Interviewer: The target is an acyl-CoA thioester hydrolase from Betaproteobacteria.

Target sequence: MTTAADAPFLFRVCYSDTDAAGVVYHARYLEMFERSRAEWLYQRNLSPSLLVRDYNLLLPVRELTMSFHKPGRLDDVLAIDQLIEHRSRTQIKVRQTAKRTHPEDPNIEPELIATVVIHIVGVDATTLKPKALPDWLFPLEPTGQ

Starting minibinder: GEEEYTVTLKVYELFIEVVAEALEEFGDDDSDELAVVAEASVKFREKVKEKVEEEYYEKFEKQ

Backbone model:
């Protein structure tokens, strides 16, 4: 898994995601982003519980910066993607975007709705202290191709 | 450029606090460790969501 980004995670905005005006609650984007990160693990035959059980590893968010560019709205289909921007021995920096797609008209460019930059630290599940991330988990993708 | 709303949250200490609380709630060590961690993770996520909404409302309340 060192190739280009996987197919984006798609999320259809429903009433439960929106306020009375049909605008997506800001915190809902965190759930969308989290689900996308979890799906990334599942696609690789990993999971949060497997990481705890087999590697004694937790991956908490240490810090996040979320930017809201445009409101997401009821019935939108949002494509969520992610890119690992940096990896150290114990941490990763991940950028995720949510873009409104237009599946009925491919000539309309997706619109950037929200962005998050997330710093995740590997933590030992027993001691709760930072620990090294396995090398095979979150390999950096070649930027030059 | 575009005007955008940005919020930054530092949440590592919150994570540790939530895990410590979950461990205290299951003080008898007969509990499934994965279940304790899973419960703590759910609580952490909810608290982070609350903080994001609080930051947004405080920023966009009329000044």
């Amino acid at each position: 898994m060192t190739t280009a980004a996987d197919a984006p995670f798609l999320f259809r905005v429903c009433y439960s995601d929106t306020d009375a005006a049909g605008v997506v609650y800001h915190a809902r984007y965190l759930e969308m982003f989290e689900r996308s990160r979890a799906e990334w693990l599942y696609q690789r035959n990993l999971s949060p519980s497997l990481l705890v059980r087999d590697y004694n590893l937790l991956l908490p968010v240490r810090e996040l910066t979320m930017s809201f560019h445009k409101p997401g709205r009821l019935d939108d289909v949002l494509a969520i993607d992610q890119l690992i921007e940096h990896r150290s021995r114990t941490q990763i920096k991940v950028r995720q975007t949510a873009k409104r797609t237009h599946p009925e008209d491919p000539n309309i460019e997706p619109e950037l709705i929200a962005t998050v930059v997330i710093h995740i630290v590997g933590v030992d599940a027993t001691t709760l202290k930072p620990k090294a991330l396995p090398d095979w988990l979150f390999p950096l993708e070649p930027t030059g191709q | 450029g575009e005007e955008e709303y940005t919020v930054t949250l530092k949440v590592y200490e919150l994570f540790i606090e939530v895990v410590a609380e979950a461990l205290e709630e299951f003080g008898d060590d007969d509990s499934d460790e994965l279940a304790v961690v899973a419960e703590a993770s759910v609580k952490f996520r909810e608290k982070v969501k609350e903080k994001v909404e609080e930051e947004y409302y405080e920023k966009f309340e009329k000044q």

Designer: All structures and binding effects discussed here are computed, not measured.

Interviewer: The first variant combines Y5I, V11Y and V52M. What do the original residues touch?

Designer: The binder's Y5 rests against target H26 and F68, V11 against V61 and R62, and V52 against H26 and L30. Predicted binding is weaker, so the starting sequence remains the working design. Y11 now reaches target L64 and M52 spreads onto A27, M66 and F68, but I5 keeps only its backbone hydrogen bond to F68. Losing the ring's packing may outweigh those gains, though the substitutions cannot be separated.

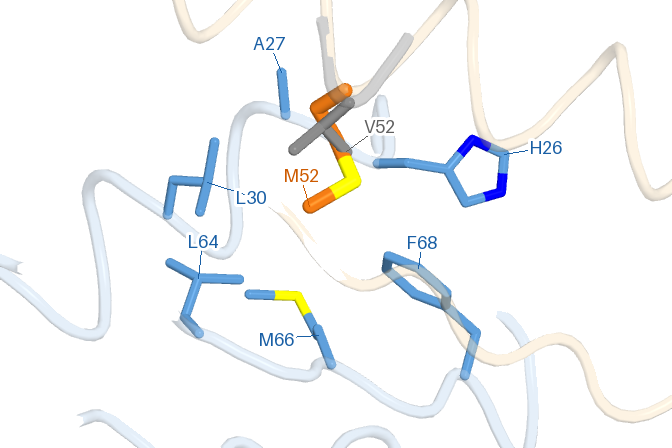
V52M near target H26, L30, M66 and F68, with the old side chain gray, the new one orange and target residues blue. Here and below, any dashes link polar atoms that lie close in one sampled model; the description keeps to bonds found in a majority of the models.

Interviewer: What about E4D, I16F and E53Q?

Designer: Binder E4 hydrogen-bonds to target H69, I16 grazes L128, and E53 bonds to the backbone of H26 and A27. The prediction is essentially unchanged, and none is kept. D4 and Q53 preserve the hydrogen bonds, while F16 settles against target V123 and L128 without evident net benefit.

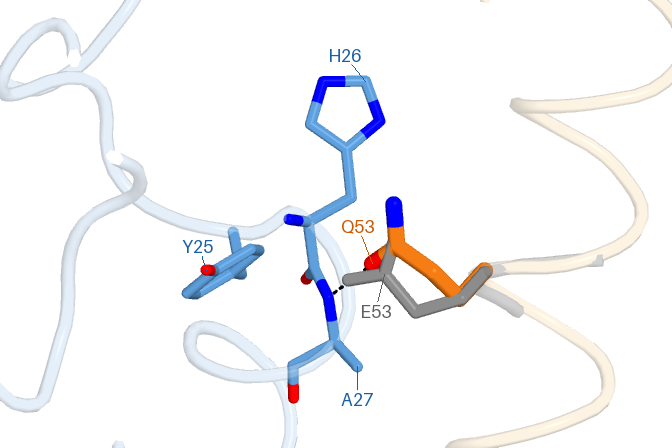
E53Q beside target Y25, H26 and A27.

Interviewer: And L9D, F15M and F44I together?

Designer: L9, in the binder's strand, pairs with target L64 through the backbone and also packs against it. F15 lies on target L58 and P60, while F44 only brushes V61. This variant is predicted to diminish binding sharply and is dropped. No reliable bound arrangement emerges, so there are no new contacts to inspect. Placing a charge against leucine and removing aromatic rings could both be costly.

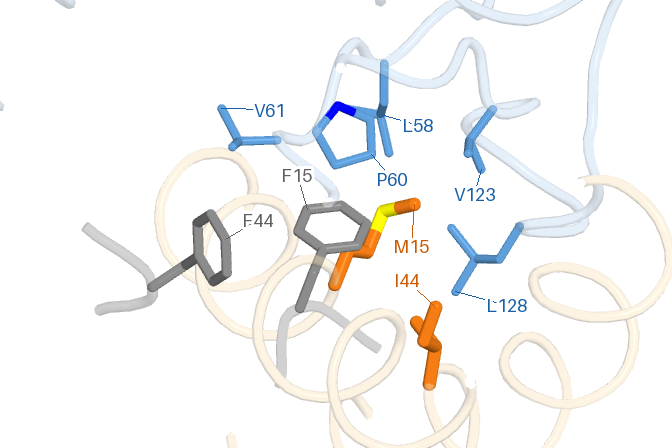
F15M and F44I with target L58, P60 and V61.

Interviewer: What does V37P do?

Designer: V37, in the binder's second helix, sits against target L58. Proline comes out behind in the prediction, so valine stays. P37 makes only glancing contact with target V52 and L58, and binder L34 loses its hold on target S49. Proline lacks the backbone NH that a helix uses for hydrogen bonding, so it may distort this stretch.

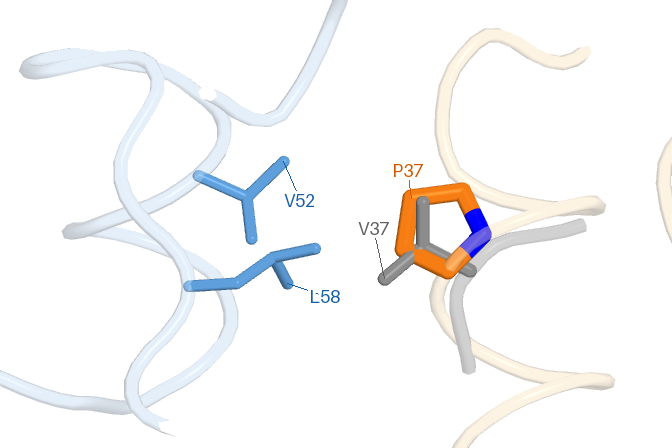
V37P next to target V52 and L58.

Interviewer: How about L23R?

Designer: L23, in the binder's first helix, has no consistent contact with the target. Arginine is predicted to boost binding, and this becomes the working design. R23 hydrogen-bonds to the backbone of target A125 and T126. Nearby, binder Y12 gains a bond to the backbone of L128 and I16 packs on that residue, although E4 loses its bond to target H69. Arginine's long, donor-rich side chain suits exposed backbone carbonyls and probably helps anchor the helix to this target loop.

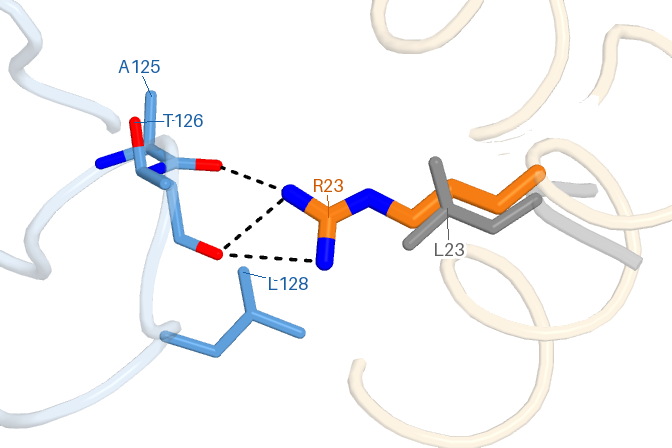
L23R with target A125, T126 and L128.

Interviewer: Next come E4S, F44V and Y56S.

Designer: Binder E4 leans on target H69, F44 skims V61, and Y56 packs against H26. The calculation disfavors the combination, and it is set aside. S56 still touches target H26 and hydrogen-bonds to it, but S4 makes only faint contact and V44 has no steady partner. All three side chains shrink, so lost packing is a plausible cause.

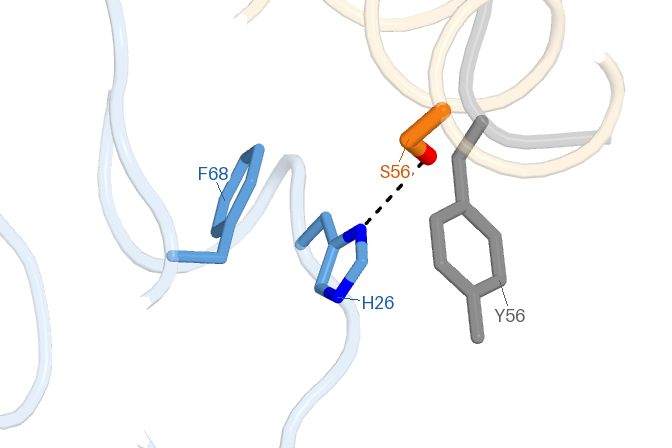
Y56S beside target H26 and F68.

Interviewer: What happens with E3S, L9Q and E53V?

Designer: Binder E3 hardly reaches target F68, L9 packs on L64, and E53 bonds to the backbone of H26 and A27. Predicted binding is much weaker, so the working design stands. Q9 retains the backbone pairing but loses the side-chain packing, and V53 cannot supply glutamate's hydrogen bonds. Binder V52 also slips off target H26. Both variants with a polar residue at position 9 fare very poorly, suggesting a need for a hydrophobic one, though neither tests it alone.

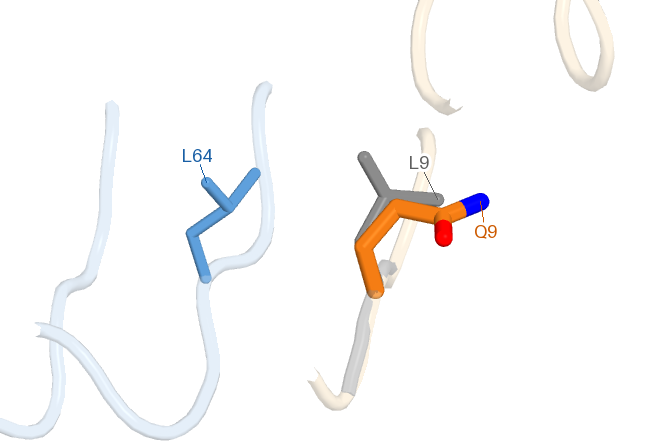
L9Q against target L64.

Interviewer: Take Y12L, E33L and V52I.

Designer: Binder Y12 packs on target R62 and V121 and bonds to the backbones of R62 and L128. E33 lightly touches target V52 and A125, and the binder's own V52 meets H26, A27 and L30. The variant comes out ahead in the prediction, and all three carry forward. L12 keeps the R62 contacts but gives up the others. L33 packs against target V52 and A125, I52 holds H26 and L30, and binder V48 gains contact with L30. Replacing a charge with leucine beside nonpolar target residues may help, but credit belongs to the set.

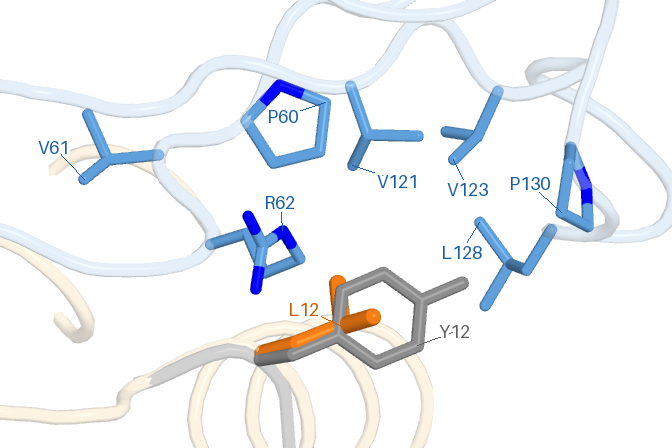
Y12L among target P60, R62, V121 and L128.

Interviewer: What about Y56R alone?

Designer: The binder's Y56 lies against target H26. Predicted binding holds level, and tyrosine is retained. R56 packs on the same histidine, so a long side chain can apparently stand in for the ring.

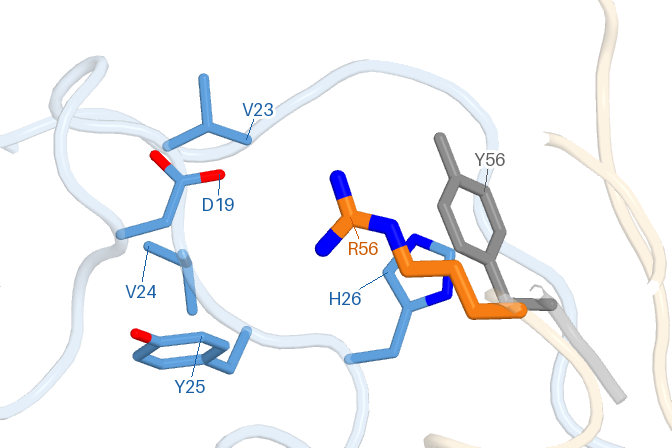
Y56R near target V24, Y25 and H26.

Interviewer: And the charge reversal E2K?

Designer: E2, near the binder's N-terminus, has no lasting target contact. The calculation shows no real preference, so E2 remains. Lysine finds no partner either, which probably explains why the charge matters little.

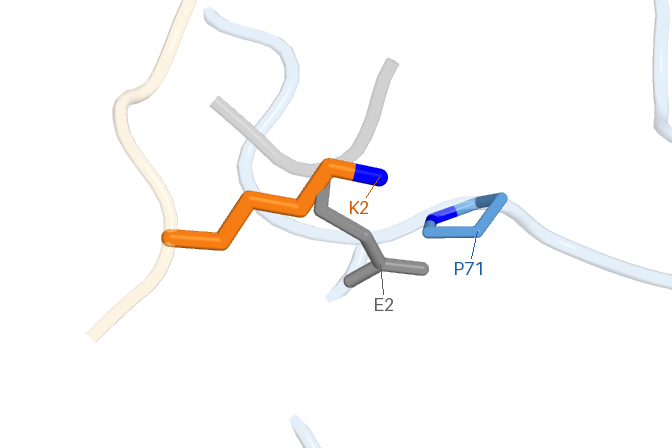
E2K near target P71, with the old binder laid onto the new pose.

Interviewer: How does E53Q fare by itself?

Designer: Binder E53 packs on target A27 and bonds to the backbone there and at H26. The prediction barely moves, and glutamate stays. Q53 keeps the A27 contacts and adds packing on target Y25. Considering the earlier glutamine and valine variants too, hydrogen bonding seems more relevant here than negative charge.

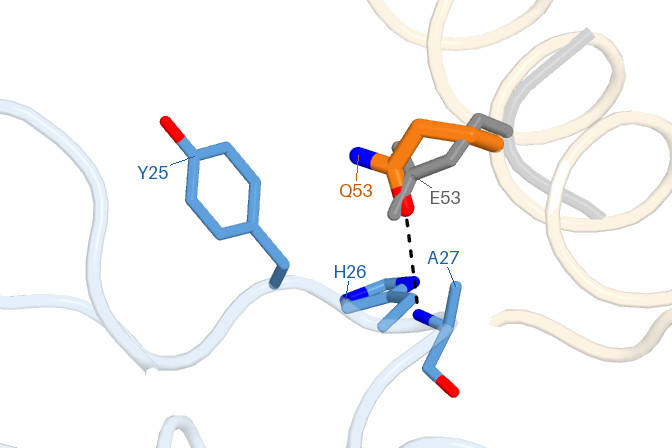
E53Q alongside target Y25, H26 and A27.

Interviewer: What of K10Q?

Designer: K10, on the binder's strand, rests against target E63. Predicted binding is about the same, and the substitution is not adopted. Q10 keeps that packing and adds a hydrogen bond to E63. At a polar site, such a bond may do little more than replace one with water.

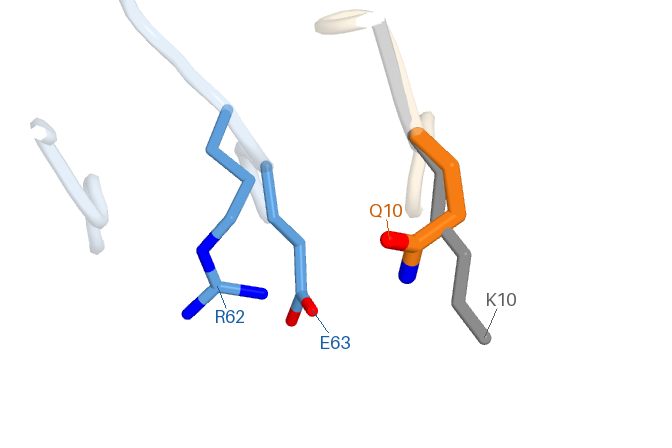
K10Q with target R62 and E63.

Interviewer: And F15L?

Designer: The binder's F15 covers target L58 and P60. Leucine is strongly disfavored by the calculation, so phenylalanine stays. The model no longer places the binder with any confidence. Because this is a lone substitution, it shows that hydrophobicity is not enough: the broad, flat ring is probably needed to fill the site. That also fits the earlier variant containing F15M.

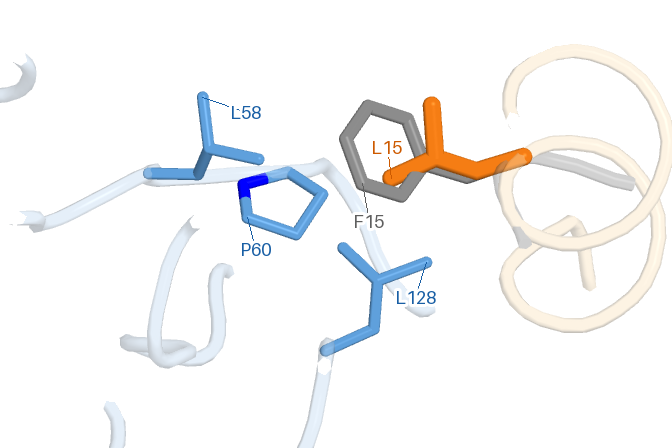
F15L near target L58, P60 and L128.

Interviewer: Does E3D change anything?

Designer: Binder E3 just brushes target F68. The prediction is much the same, leaving the working design as it is. D3 is equally peripheral, so shortening the side chain presumably sacrifices little.

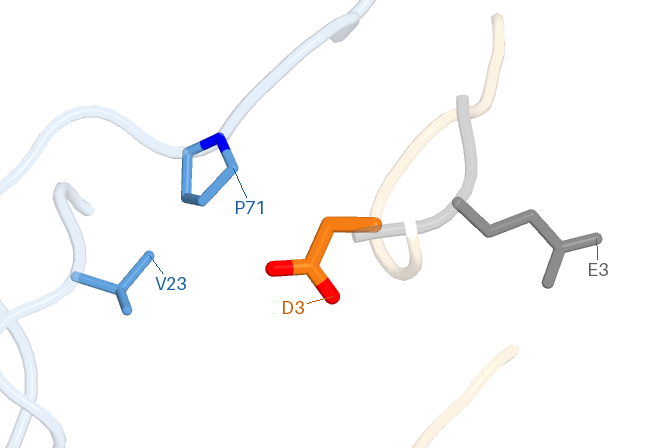
E3D with target V23 and P71.

Interviewer: Now L34A, K49S and I52R.

Designer: All sit in the binder's second helix. L34 packs on target S49 and V52, and I52 on H26 and L30. K49 touches target A27 and forms a salt bridge with E31, though it lies near the like-charged R28. The variant falls far behind in the prediction and is discarded. It yields no trustworthy complex, so any explanation is tentative: it trims a hydrophobic contact, removes a salt bridge and puts a charge against target L30.

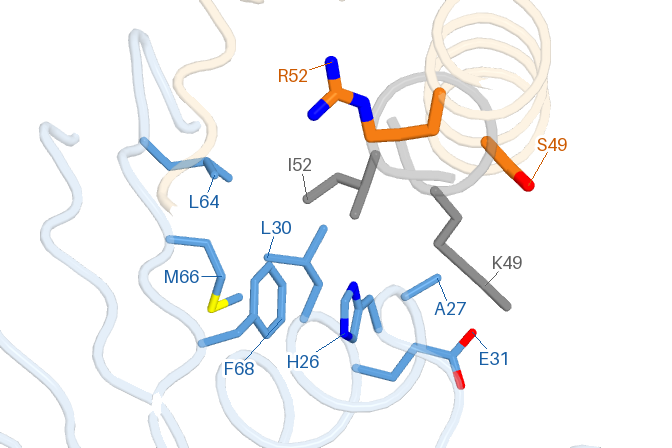
I52R and K49S facing target H26, A27, L30 and E31.

Interviewer: What does Y5F do?

Designer: Binder Y5 packs on target H26 and F68 and pairs with the F68 backbone. Predicted binding is stronger, and F5 joins the working design. It makes the same contacts, while binder R45 loses some packing on target E34, so the contacts do not explain the gain. Perhaps the hydroxyl is awkward to bury. The earlier loss of packing with isoleucine is consistent with the ring being the useful part.

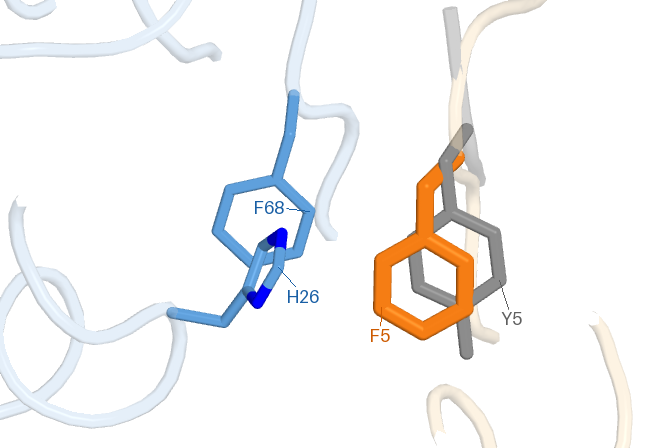
Y5F beside target H26 and F68.

Interviewer: Which design is best overall?

Designer: The one carrying Y5F, Y12L, L23R, E33L and V52I. It comes out far ahead of the start in the prediction, with a confidently modelled interface.

Final sequence: GEEEFTVTLKVLELFIEVVAEAREEFGDDDSDLLAVVAEASVKFREKVKEKIEEEYYEKFEKQ

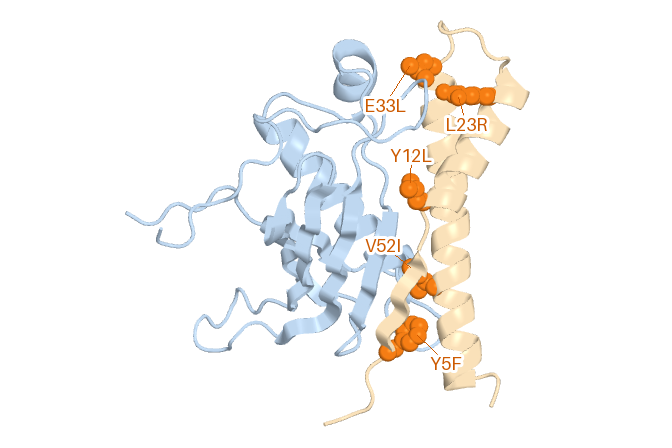
The final complex, with the target pale blue, the binder pale orange and side chains that differ from the start as orange spheres.

Interviewer: So what does this target want from a binder?

Designer: The predictions favor a strand that pairs with the target's edge, with backbone bonds from binder positions 5, 7, 9, 11 and 12 to target F68, M66, L64 and R62. Along it, they favor phenylalanine at 5, against target H26 and F68, and probably a hydrophobic residue at 9, against L64. In the binder's first helix, they favor phenylalanine at 15 over target L58 and P60, and arginine at 23 reaching the backbone of A125 and T126.

In the second helix, the best model has nonpolar side chains at 33, 34 and 37 around target V52 and L58, and at 48 and 52 against L30. Binder R45 and K49 form salt bridges with target E34 and E31, and position 53 offers a hydrogen bond to the A27 backbone. Much of that evidence comes from combined substitutions or modelled contacts alone. Binder positions 2, 3, 10, 53 and 56 each tolerate the polar replacement tried singly.

The calculations argue most clearly against leucine at 15 and proline at 37. Less directly, they discourage polar residues at 9, a charge at 52, and shrinking several contacting side chains at once.